Editing a nanobody against a quercetin dioxygenase-like cupin

Our target is a quercetin dioxygenase-like cupin family protein from the Terrabacteria group.

Here is the target sequence: MPHLNVRRIVTGHDSEGNAVIREDKTMETKVLGAEAEMVLAWTTAEFPSDNSDEFDGALREVRRVSPGGSVLQFVTMHPHTASKHHRTHSLDYGIVLEGHVTLQLDNGEETVCGPGDVVIQRGTIHTWRNDTDEPTKVAFILLDAKPVEIAGKVLEPEN

And here is the starting nanobody, numbered sequentially along the chain: QVQLVESGGGLVQAGGSLRLSCAASGRTSSIQAMGWFRQAQGKEREFVATIGSIGGSTYYTNSVKGRFTISRDDATNTVYLQMNSLKPEDTAIYYCAAIVADGMFSYISESDYDYWGQGTQVTVSS

Predicted complex (target, then binder):
Amino acid sequence: MPHLNVRRIVTGHDSEGNAVIREDKTMETKVLGAEAEMVLAWTTAEFPSDNSDEFDGALREVRRVSPGGSVLQFVTMHPHTASKHHRTHSLDYGIVLEGHVTLQLDNGEETVCGPGDVVIQRGTIHTWRNDTDEPTKVAFILLDAKPVEIAGKVLEPEN
Amino acid sequence: QVQLVESGGGLVQAGGSLRLSCAASGRTSSIQAMGWFRQAQGKEREFVATIGSIGGSTYYTNSVKGRFTISRDDATNTVYLQMNSLKPEDTAIYYCAAIVADGMFSYISESDYDYWGQGTQVTVSS
């Protein structure tokens, strides 16, 4: 039974250019094992985005980052779970909607984030942990970004 | 790919202490967490403690909090379980386990641990 409920409203234009609702539905939840649930709500494949394109961005096959574009997804982490420690070449906005999640970086650097908190992930290697007895819900926006360079060295994904 | 070797089990009087060791070898850089589970005779295997490879975050089942301490020596890829104030109820086979999952994992769930040691017997006499 999915625990993540995302109503997605997509606007667009009719043949006369009037603003309309193109779609209004509850999105199907993708179960990520026993540990998490996810909804892919939208993607784009370029910047600036092409709002004349009628393609449903949730149907684009992306892994984590949409090259040249963006990803909007929602994730619920079940209690006592953790993500793999990794880096993506993206600028991420993580907005906590429910529960608490720990952002863990390098050398013991970490912070607990609660509802309404915003994490700006600037290509940093990280782990997300839910160390609580309650599920979390986080909205993630991932924007394709240049790899990070420090002192002339490109920081690579780990694992 | 990852091999785990436990040691340190044995017989001890109630109130005593034991330290278990678990040495990891092989592709240890892929390990996300290591932990201990135990199985008493006639019971299901249960979670005891875990330690993350990154930052050393620890978590304990309620019945061992304050008595057991999990720790890690990164130089030797070895995890320890220091067991103090032992009770007859702690009698079990103790298993070391490791998570190497590529993605999200539950660090308390037995099914998310990919590699297991053979187990070491701990017996606490009254």
């Amino acid at each position: 039974m999915p625990h993540l409920n995302v109503r997605r409203i997509v606007t667009g234009h009719d043949s006369e250019g009037n603003a309309v609702i193109r779609e209004d539905k509850t999105m199907e939840t993708k179960v990520l094992g026993a540990e998490a649930e996810m909804v892919l709500a939208w993607t784009t494949a370029e910047f600036p985005s092409d709002n004349s394109d009628e393609f449903d961005g949730a149907l684009r096959e992306v892994r984590r980052v949409s090259p040249g574009g963006s990803v909007l997804q929602f994730v619920t982490m079940h209690p006592h779970t953790a993500s793999k420690h990794h880096r993506t070449h993206s600028l991420d906005y993580g907005i906590v909607l429910e529960g608490h999640v720990t952002l863990q970086l390098d050398n013991g650097e970490e912070t607990v984030c609660g509802p309404g908190d915003v994490v700006i992930q600037r290509g940093t290697i990280h782990t997300w942990r839910n160390d609580t007895d309650e599920p979390t819900k986080v909205a993630f926006i991932l924007l394709d970004a240049k790899p990070v360079e420090i002192a002339g060295k490109v920081l690579e994904p780990e694992n | 790919q990852v091999q785990l070797v436990e040691s340190g089990g044995g017989l001890v009087q109630a109130g005593g202490s034991l330290r278990l060791s678990c040495a990891a070898s092989g592709r240890t850089s892929s390990i996300q967490a290591m932990g201990w589970f135990r199985q008493a005779q006639g019971k299901e295997r249960e979670f005891v403690a875990t330690i993350g490879s990154i930052g050393g975050s620890t978590y304990y089942t309620n019945s061992v909090k304050g008595r057991f301490t999990i720790s890690r020596d990164d130089a030797t890829n070895t995890v320890y379980l220091q067991m103090n104030s032992l009770k007859p109820e702690d009698t079990a086979i103790y298993y070391c386990a490791a998570i190497v999952a590529d993605g999200m994992f539950s660090y308390i769930s037995e099914s998310d641990y990919d590699y297991w040691g053979q187990g070491t017997q701990v017996t606490v006499s009254s």

Every structure and binding effect we discuss comes from computation, and none has been measured.

We begin in the binder's CDR3, changing Phe105 to Tyr and Ile108 to Tyr. Phe105 rests on the target's Ala82 and pairs with it backbone to backbone, while Ile108 leans on the target's His80. In summary, the prediction is a large setback from the starting design, our incumbent. No reliable bound arrangement emerges, so we cannot say which edit is responsible.

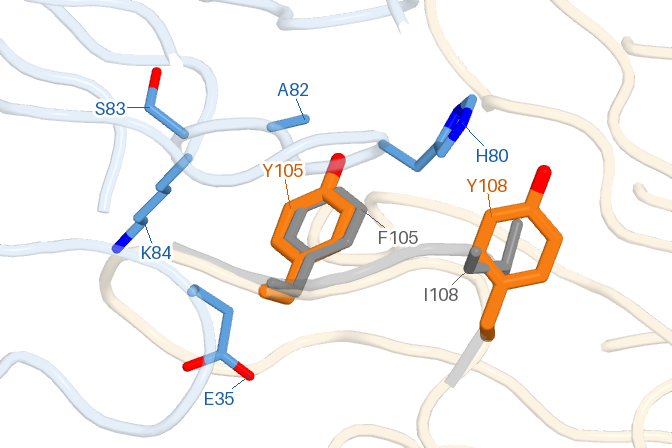
Phe105 to Tyr and Ile108 to Tyr near the target's His80 and Ala82, with old side chains gray, new ones orange and target residues blue. Each close-up shows one of several predicted models, with close polar atoms joined by dashes; the description keeps to bonds found in a majority of the models.

Next, take the binder's Tyr107 to Arg. The tyrosine lies against the target's His80 and Thr81, and hydrogen bonds to Asp131 and the His80 backbone. Predicted affinity stays about level with the incumbent, which we keep. Arginine preserves the backbone bond and forms a salt bridge with Asp131, but gives up the packing and approaches the target's positive Arg129. Those effects may cancel.

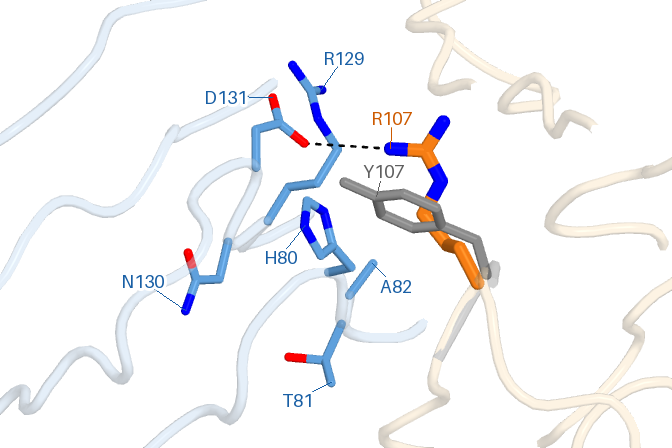
Tyr107 to Arg, with the target's His80, Thr81, Arg129 and Asp131.

Now consider Ala101 to Lys, at a CDR3 residue that only grazes the target's Lys84. This edit strongly disfavors binding in the model, and no convincing complex forms. A long, positive side chain may crowd the loop or repel that lysine.

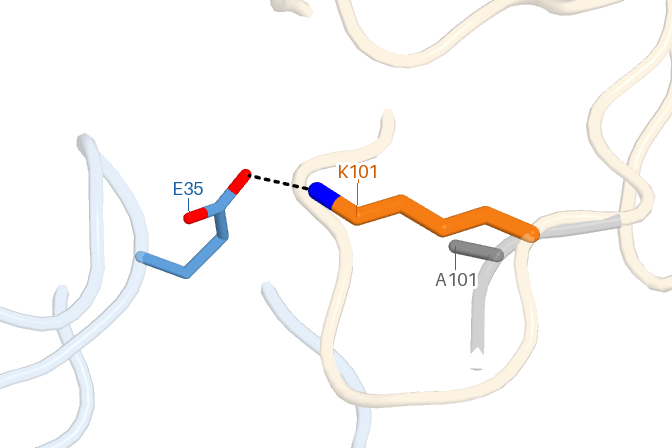
Ala101 to Lys, shown with the target's Glu35.

We return to the binder's ring over the target's Ala82, changing Phe105 to Leu. This mutant is expected to bind far less avidly than the incumbent, and it finds no dependable placement. Leucine is hydrophobic too, so I infer that the flat aromatic shape matters.

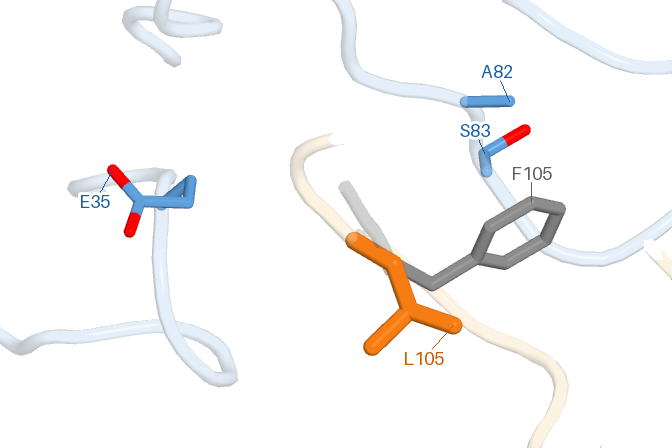
Phe105 to Leu beside the target's Glu35, Ala82 and Ser83.

The next edit is Gly103 to Asp, where the binder's backbone hydrogen bonds to the backbone of the target's Lys84. The prediction here is much worse binding, again without a trustworthy complex. Glycine can adopt backbone angles that other residues resist, and the loop may depend on that freedom.

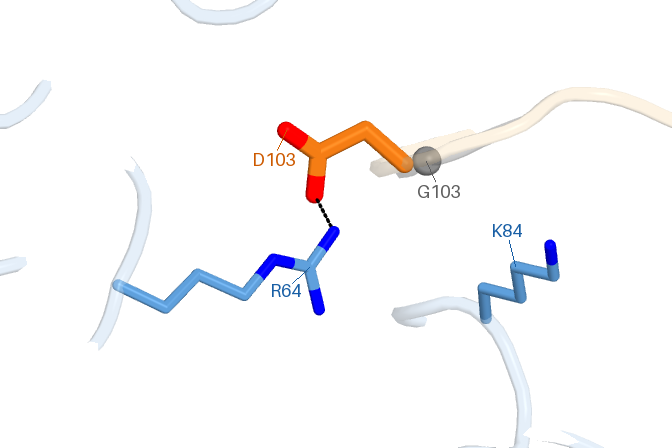
Gly103 to Asp near the target's Arg64 and Lys84.

Now we pair Met104 to Trp with Phe105 to Tyr. The binder's methionine contacts the target's Glu35, Ala36, Met77, Ala82 and Ser83, and the phenylalanine sits on Ala82. The computed result is an improvement, and this mutant becomes the incumbent.

Trp104 gives up Glu35, keeps the other contacts and reaches the target's Leu32, Val75 and Trp128, adding a backbone bond to Ala34. Tyr105 holds Ala82 as before. The broad indole plausibly fills a hydrophobic pocket more completely, although this pair cannot divide the credit. It does show that Tyr105 can be accommodated, which turns suspicion toward Tyr108 in our opening mutant.

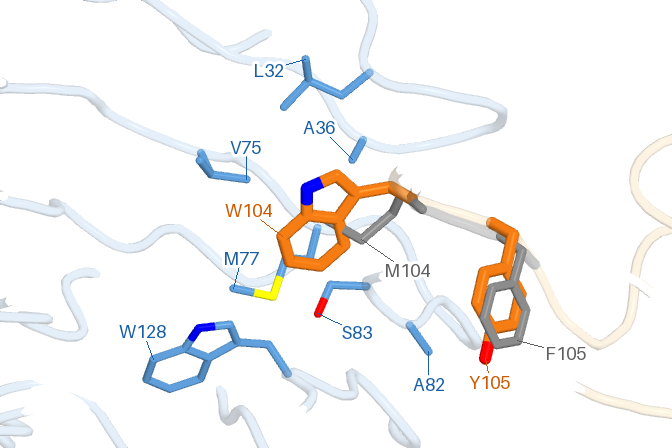
Met104 to Trp and Phe105 to Tyr among the target's Leu32, Val75, Met77, Ala82 and Trp128.

Over in CDR2, we change Ser57 to His. The serine hydrogen bonds to the target's Gln104. Relative to the incumbent, the edit raises predicted affinity, so we carry it forward. Histidine trades that bond for one to the target's Asp131 and lies against Arg129, which the binder's Tyr107 now touches too. A polar ring seems suited to this charged patch, since it offers both a packing face and hydrogen bonding.

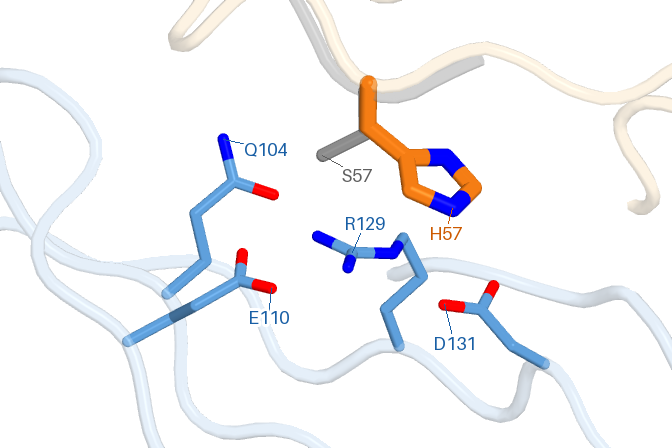
Ser57 to His, with the target's Gln104, Arg129 and Asp131.

Back in CDR3, try Ser106 to Gln. This serine hydrogen bonds to the backbone of the target's His80. The edit disfavors modelled binding, and the incumbent stands. Glutamine touches the target's Glu35, His80 and Thr81, but its hydrogen bond goes to the Pro79 backbone instead. Extra contact apparently does not replace a short, well-placed bond.

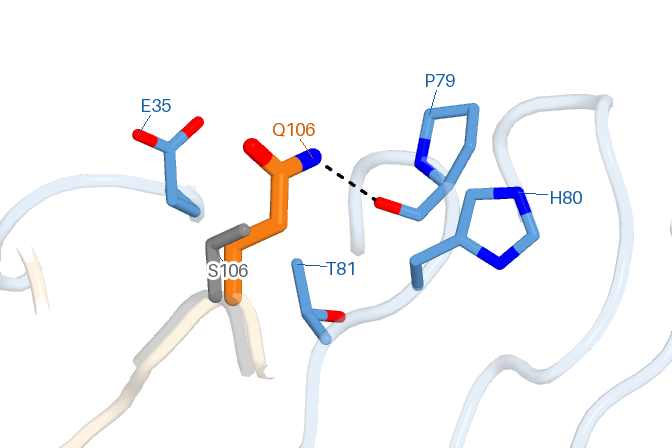
Ser106 to Gln near the target's Glu35, Pro79, His80 and Thr81.

Now take Gly103 to Leu, at the binder's backbone link to the target's Lys84. This mutant is predicted to bind less avidly than the incumbent. The link survives and leucine gains no contact, while the binder's Asp112 slips off the target's Glu35. The contacts explain little here, though loop strain is possible.

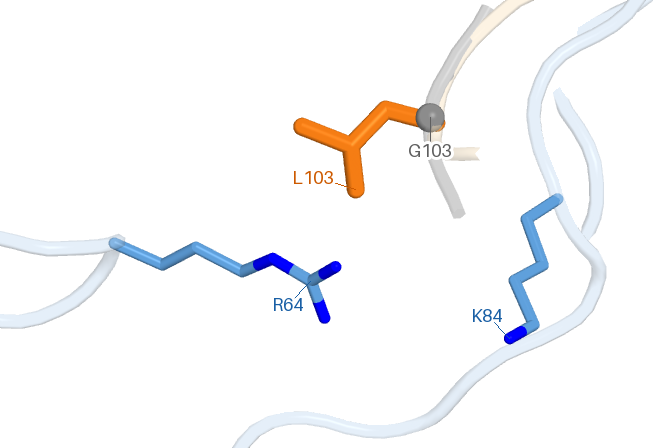
Gly103 to Leu beside the target's Arg64 and Lys84.

We next combine Ala101 to Asp with Ile108 to Tyr. In the binder as it stands, the alanine brushes the target's Lys84 and the isoleucine rests on His80. The model suggests far worse binding and offers no credible complex. Both positions have now featured in earlier collapses, so either edit could be responsible.

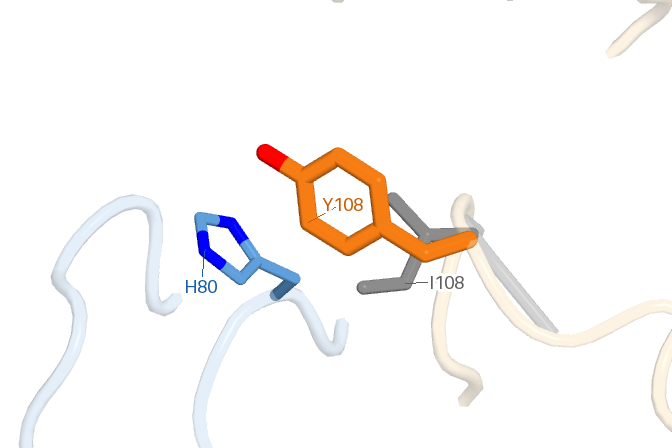
Ile108 to Tyr beside the target's His80, with the mutant overlaid on the earlier design's pose.

Consider Ser106 to Tyr, again replacing the binder's hydroxyl that bonds to the target's His80 backbone. This comes out as a large predicted setback. The ring lies on the target's Pro79, His80 and Thr81, but the bond is gone, and the binder's Trp104 loses touch with the target's Val75. Bulk here may unseat the neighboring tryptophan.

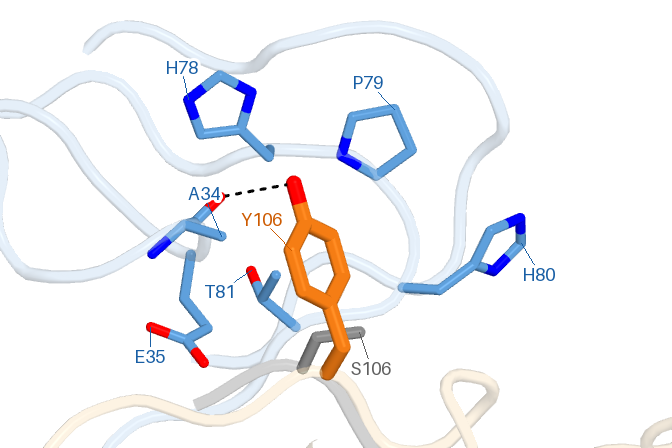
Ser106 to Tyr near the target's Pro79, His80 and Thr81.

What about Gly103 to Met, a flexible side chain where the binder pairs with the target's Lys84 backbone? It lowers computed affinity from the incumbent's level. Methionine keeps the pairing and even adds contact with the target's Arg64. With aspartate and leucine also losing, the likely cost is giving up glycine itself.

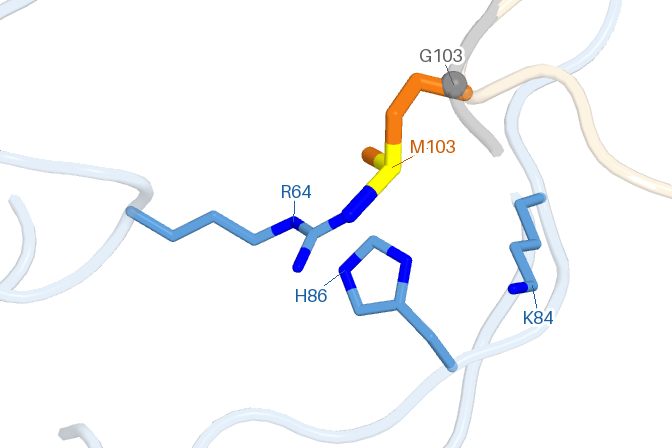
Gly103 to Met, with the target's Arg64, Lys84 and His86.

In CDR2, we change Ile54 to Phe. The isoleucine sits against the target's His85 and makes a backbone hydrogen bond with Gln104. The edit favors predicted binding, giving us a new incumbent. Phenylalanine keeps both contacts, while the binder's His57 gains a hydrogen bond to the target's Arg129, and its Asp102 gains a backbone bond with the target's Arg64. An aromatic face may fit the histidine better and help settle both loops.

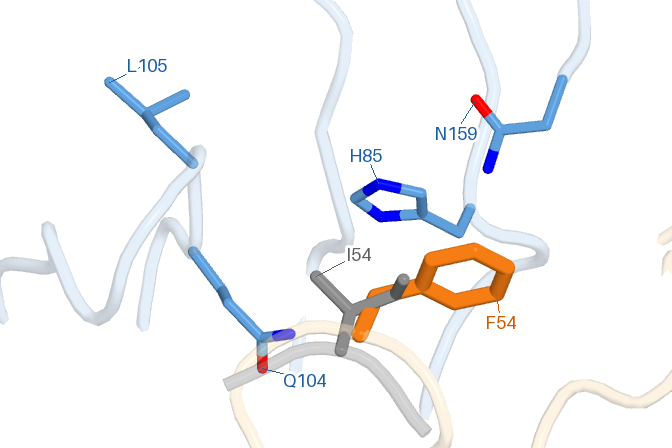
Ile54 to Phe beside the target's His85 and Gln104.

Now we reverse an earlier edit, taking Tyr105 to Phe. The binder's tyrosine currently bonds to the target's Ala82 backbone and covers Ala82 and Ser83. This mutant is expected to bind less avidly, so tyrosine stays. Phenylalanine makes the same contacts, but the binder's Ser106 and Tyr107 each lose a hydrogen bond to the target's His80, and Asp102 loses its backbone bond with Arg64. So the hydroxyl appears to contribute, perhaps indirectly through the loop's position.

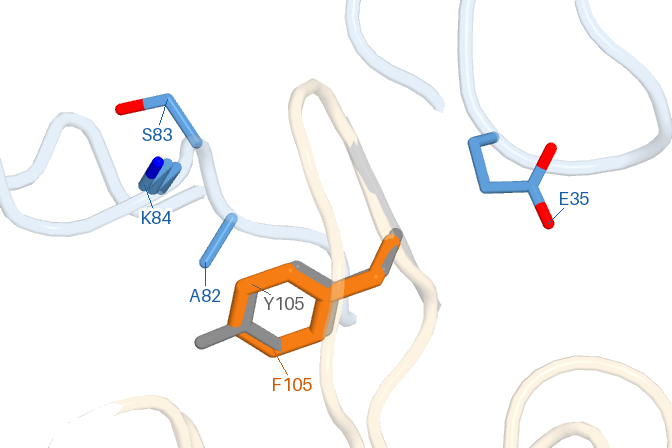
Tyr105 to Phe near the target's Ala82, Ser83 and Lys84.

Next come Gly103 to Ala and Ile108 to Ala, at the binder's contacts with the target's Lys84 and His80, respectively. Binding is predicted to be worse than the incumbent's. Ala103 keeps the backbone bond, Ala108 has no lasting contact, and the binder's Asp102 loses a salt bridge to the target's Arg64. A stiffer loop, lost packing or both could account for it.

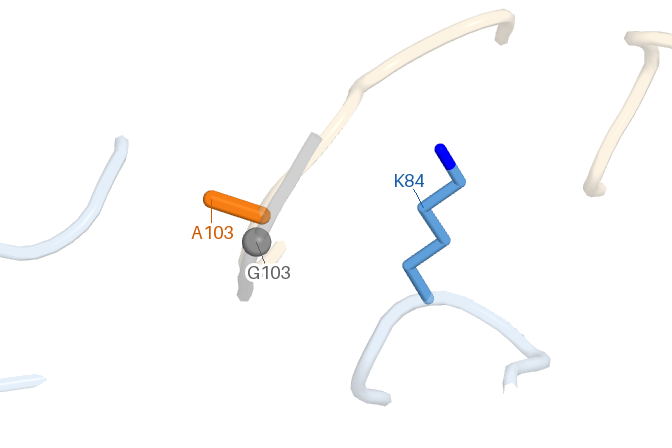
Gly103 to Ala beside the target's Lys84.

We then pair Tyr59 to Phe with Ser106 to Tyr. The binder's Tyr59, in CDR2, rests on the target's His80, while Ser106 touches Glu35 and bonds to the His80 backbone. The computed verdict is a large setback. Phe59 keeps its contact, but Tyr106 bonds to the target's Ala34 backbone instead, and the binder's Asp102 loses its salt bridge to the target's Arg63. Tyr106 already fared badly alone, making it the likelier cause and leaving Phe59 unresolved.

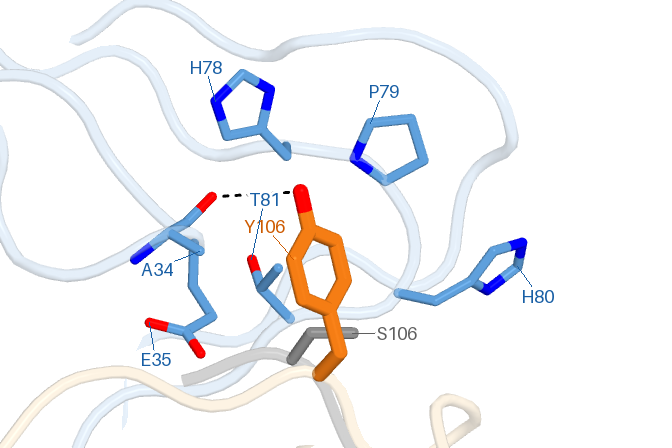
Ser106 to Tyr among the target's Ala34, Glu35, His78 and Thr81.

Our best design therefore carries Ile54 to Phe, Ser57 to His, Met104 to Trp and Phe105 to Tyr. It has a confidently modelled interface and is predicted to bind far better than the start.

Here is its sequence: QVQLVESGGGLVQAGGSLRLSCAASGRTSSIQAMGWFRQAQGKEREFVATIGSFGGHTYYTNSVKGRFTISRDDATNTVYLQMNSLKPEDTAIYYCAAIVADGWYSYISESDYDYWGQGTQVTVSS

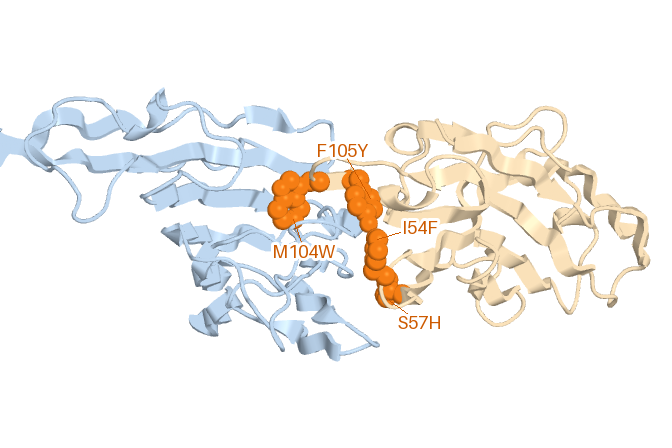
The whole final complex, with the target pale blue, the binder pale orange and side chains that differ from the start as orange spheres.

So what does this target want? The predictions favor a CDR3 that runs along the target's His80 to Lys84, held by backbone bonds from binder positions 103, 105 and 107. They favor glycine at 103, tyrosine at 105 and a small serine at 106. The best design puts tryptophan at 104, in the hydrophobic pocket lined by the target's Leu32, Val75, Met77, Trp128 and Phe140. At 107, tyrosine and arginine do about equally well.

Around that core, the predictions favor CDR2 rings: phenylalanine at 54 against the target's His85, and histidine at 57 against Arg129 and Asp131. The binder's Asp102, never varied, meets the target's positive Arg63, Arg64 and Lys84, while its Tyr59 and Ile108 rest on His80.

The predictions argue against adding a side chain at 103, bulk at 106, leucine at 105 or lysine at 101. Replacing Ile108 also looks risky, though it was only tried alongside other edits.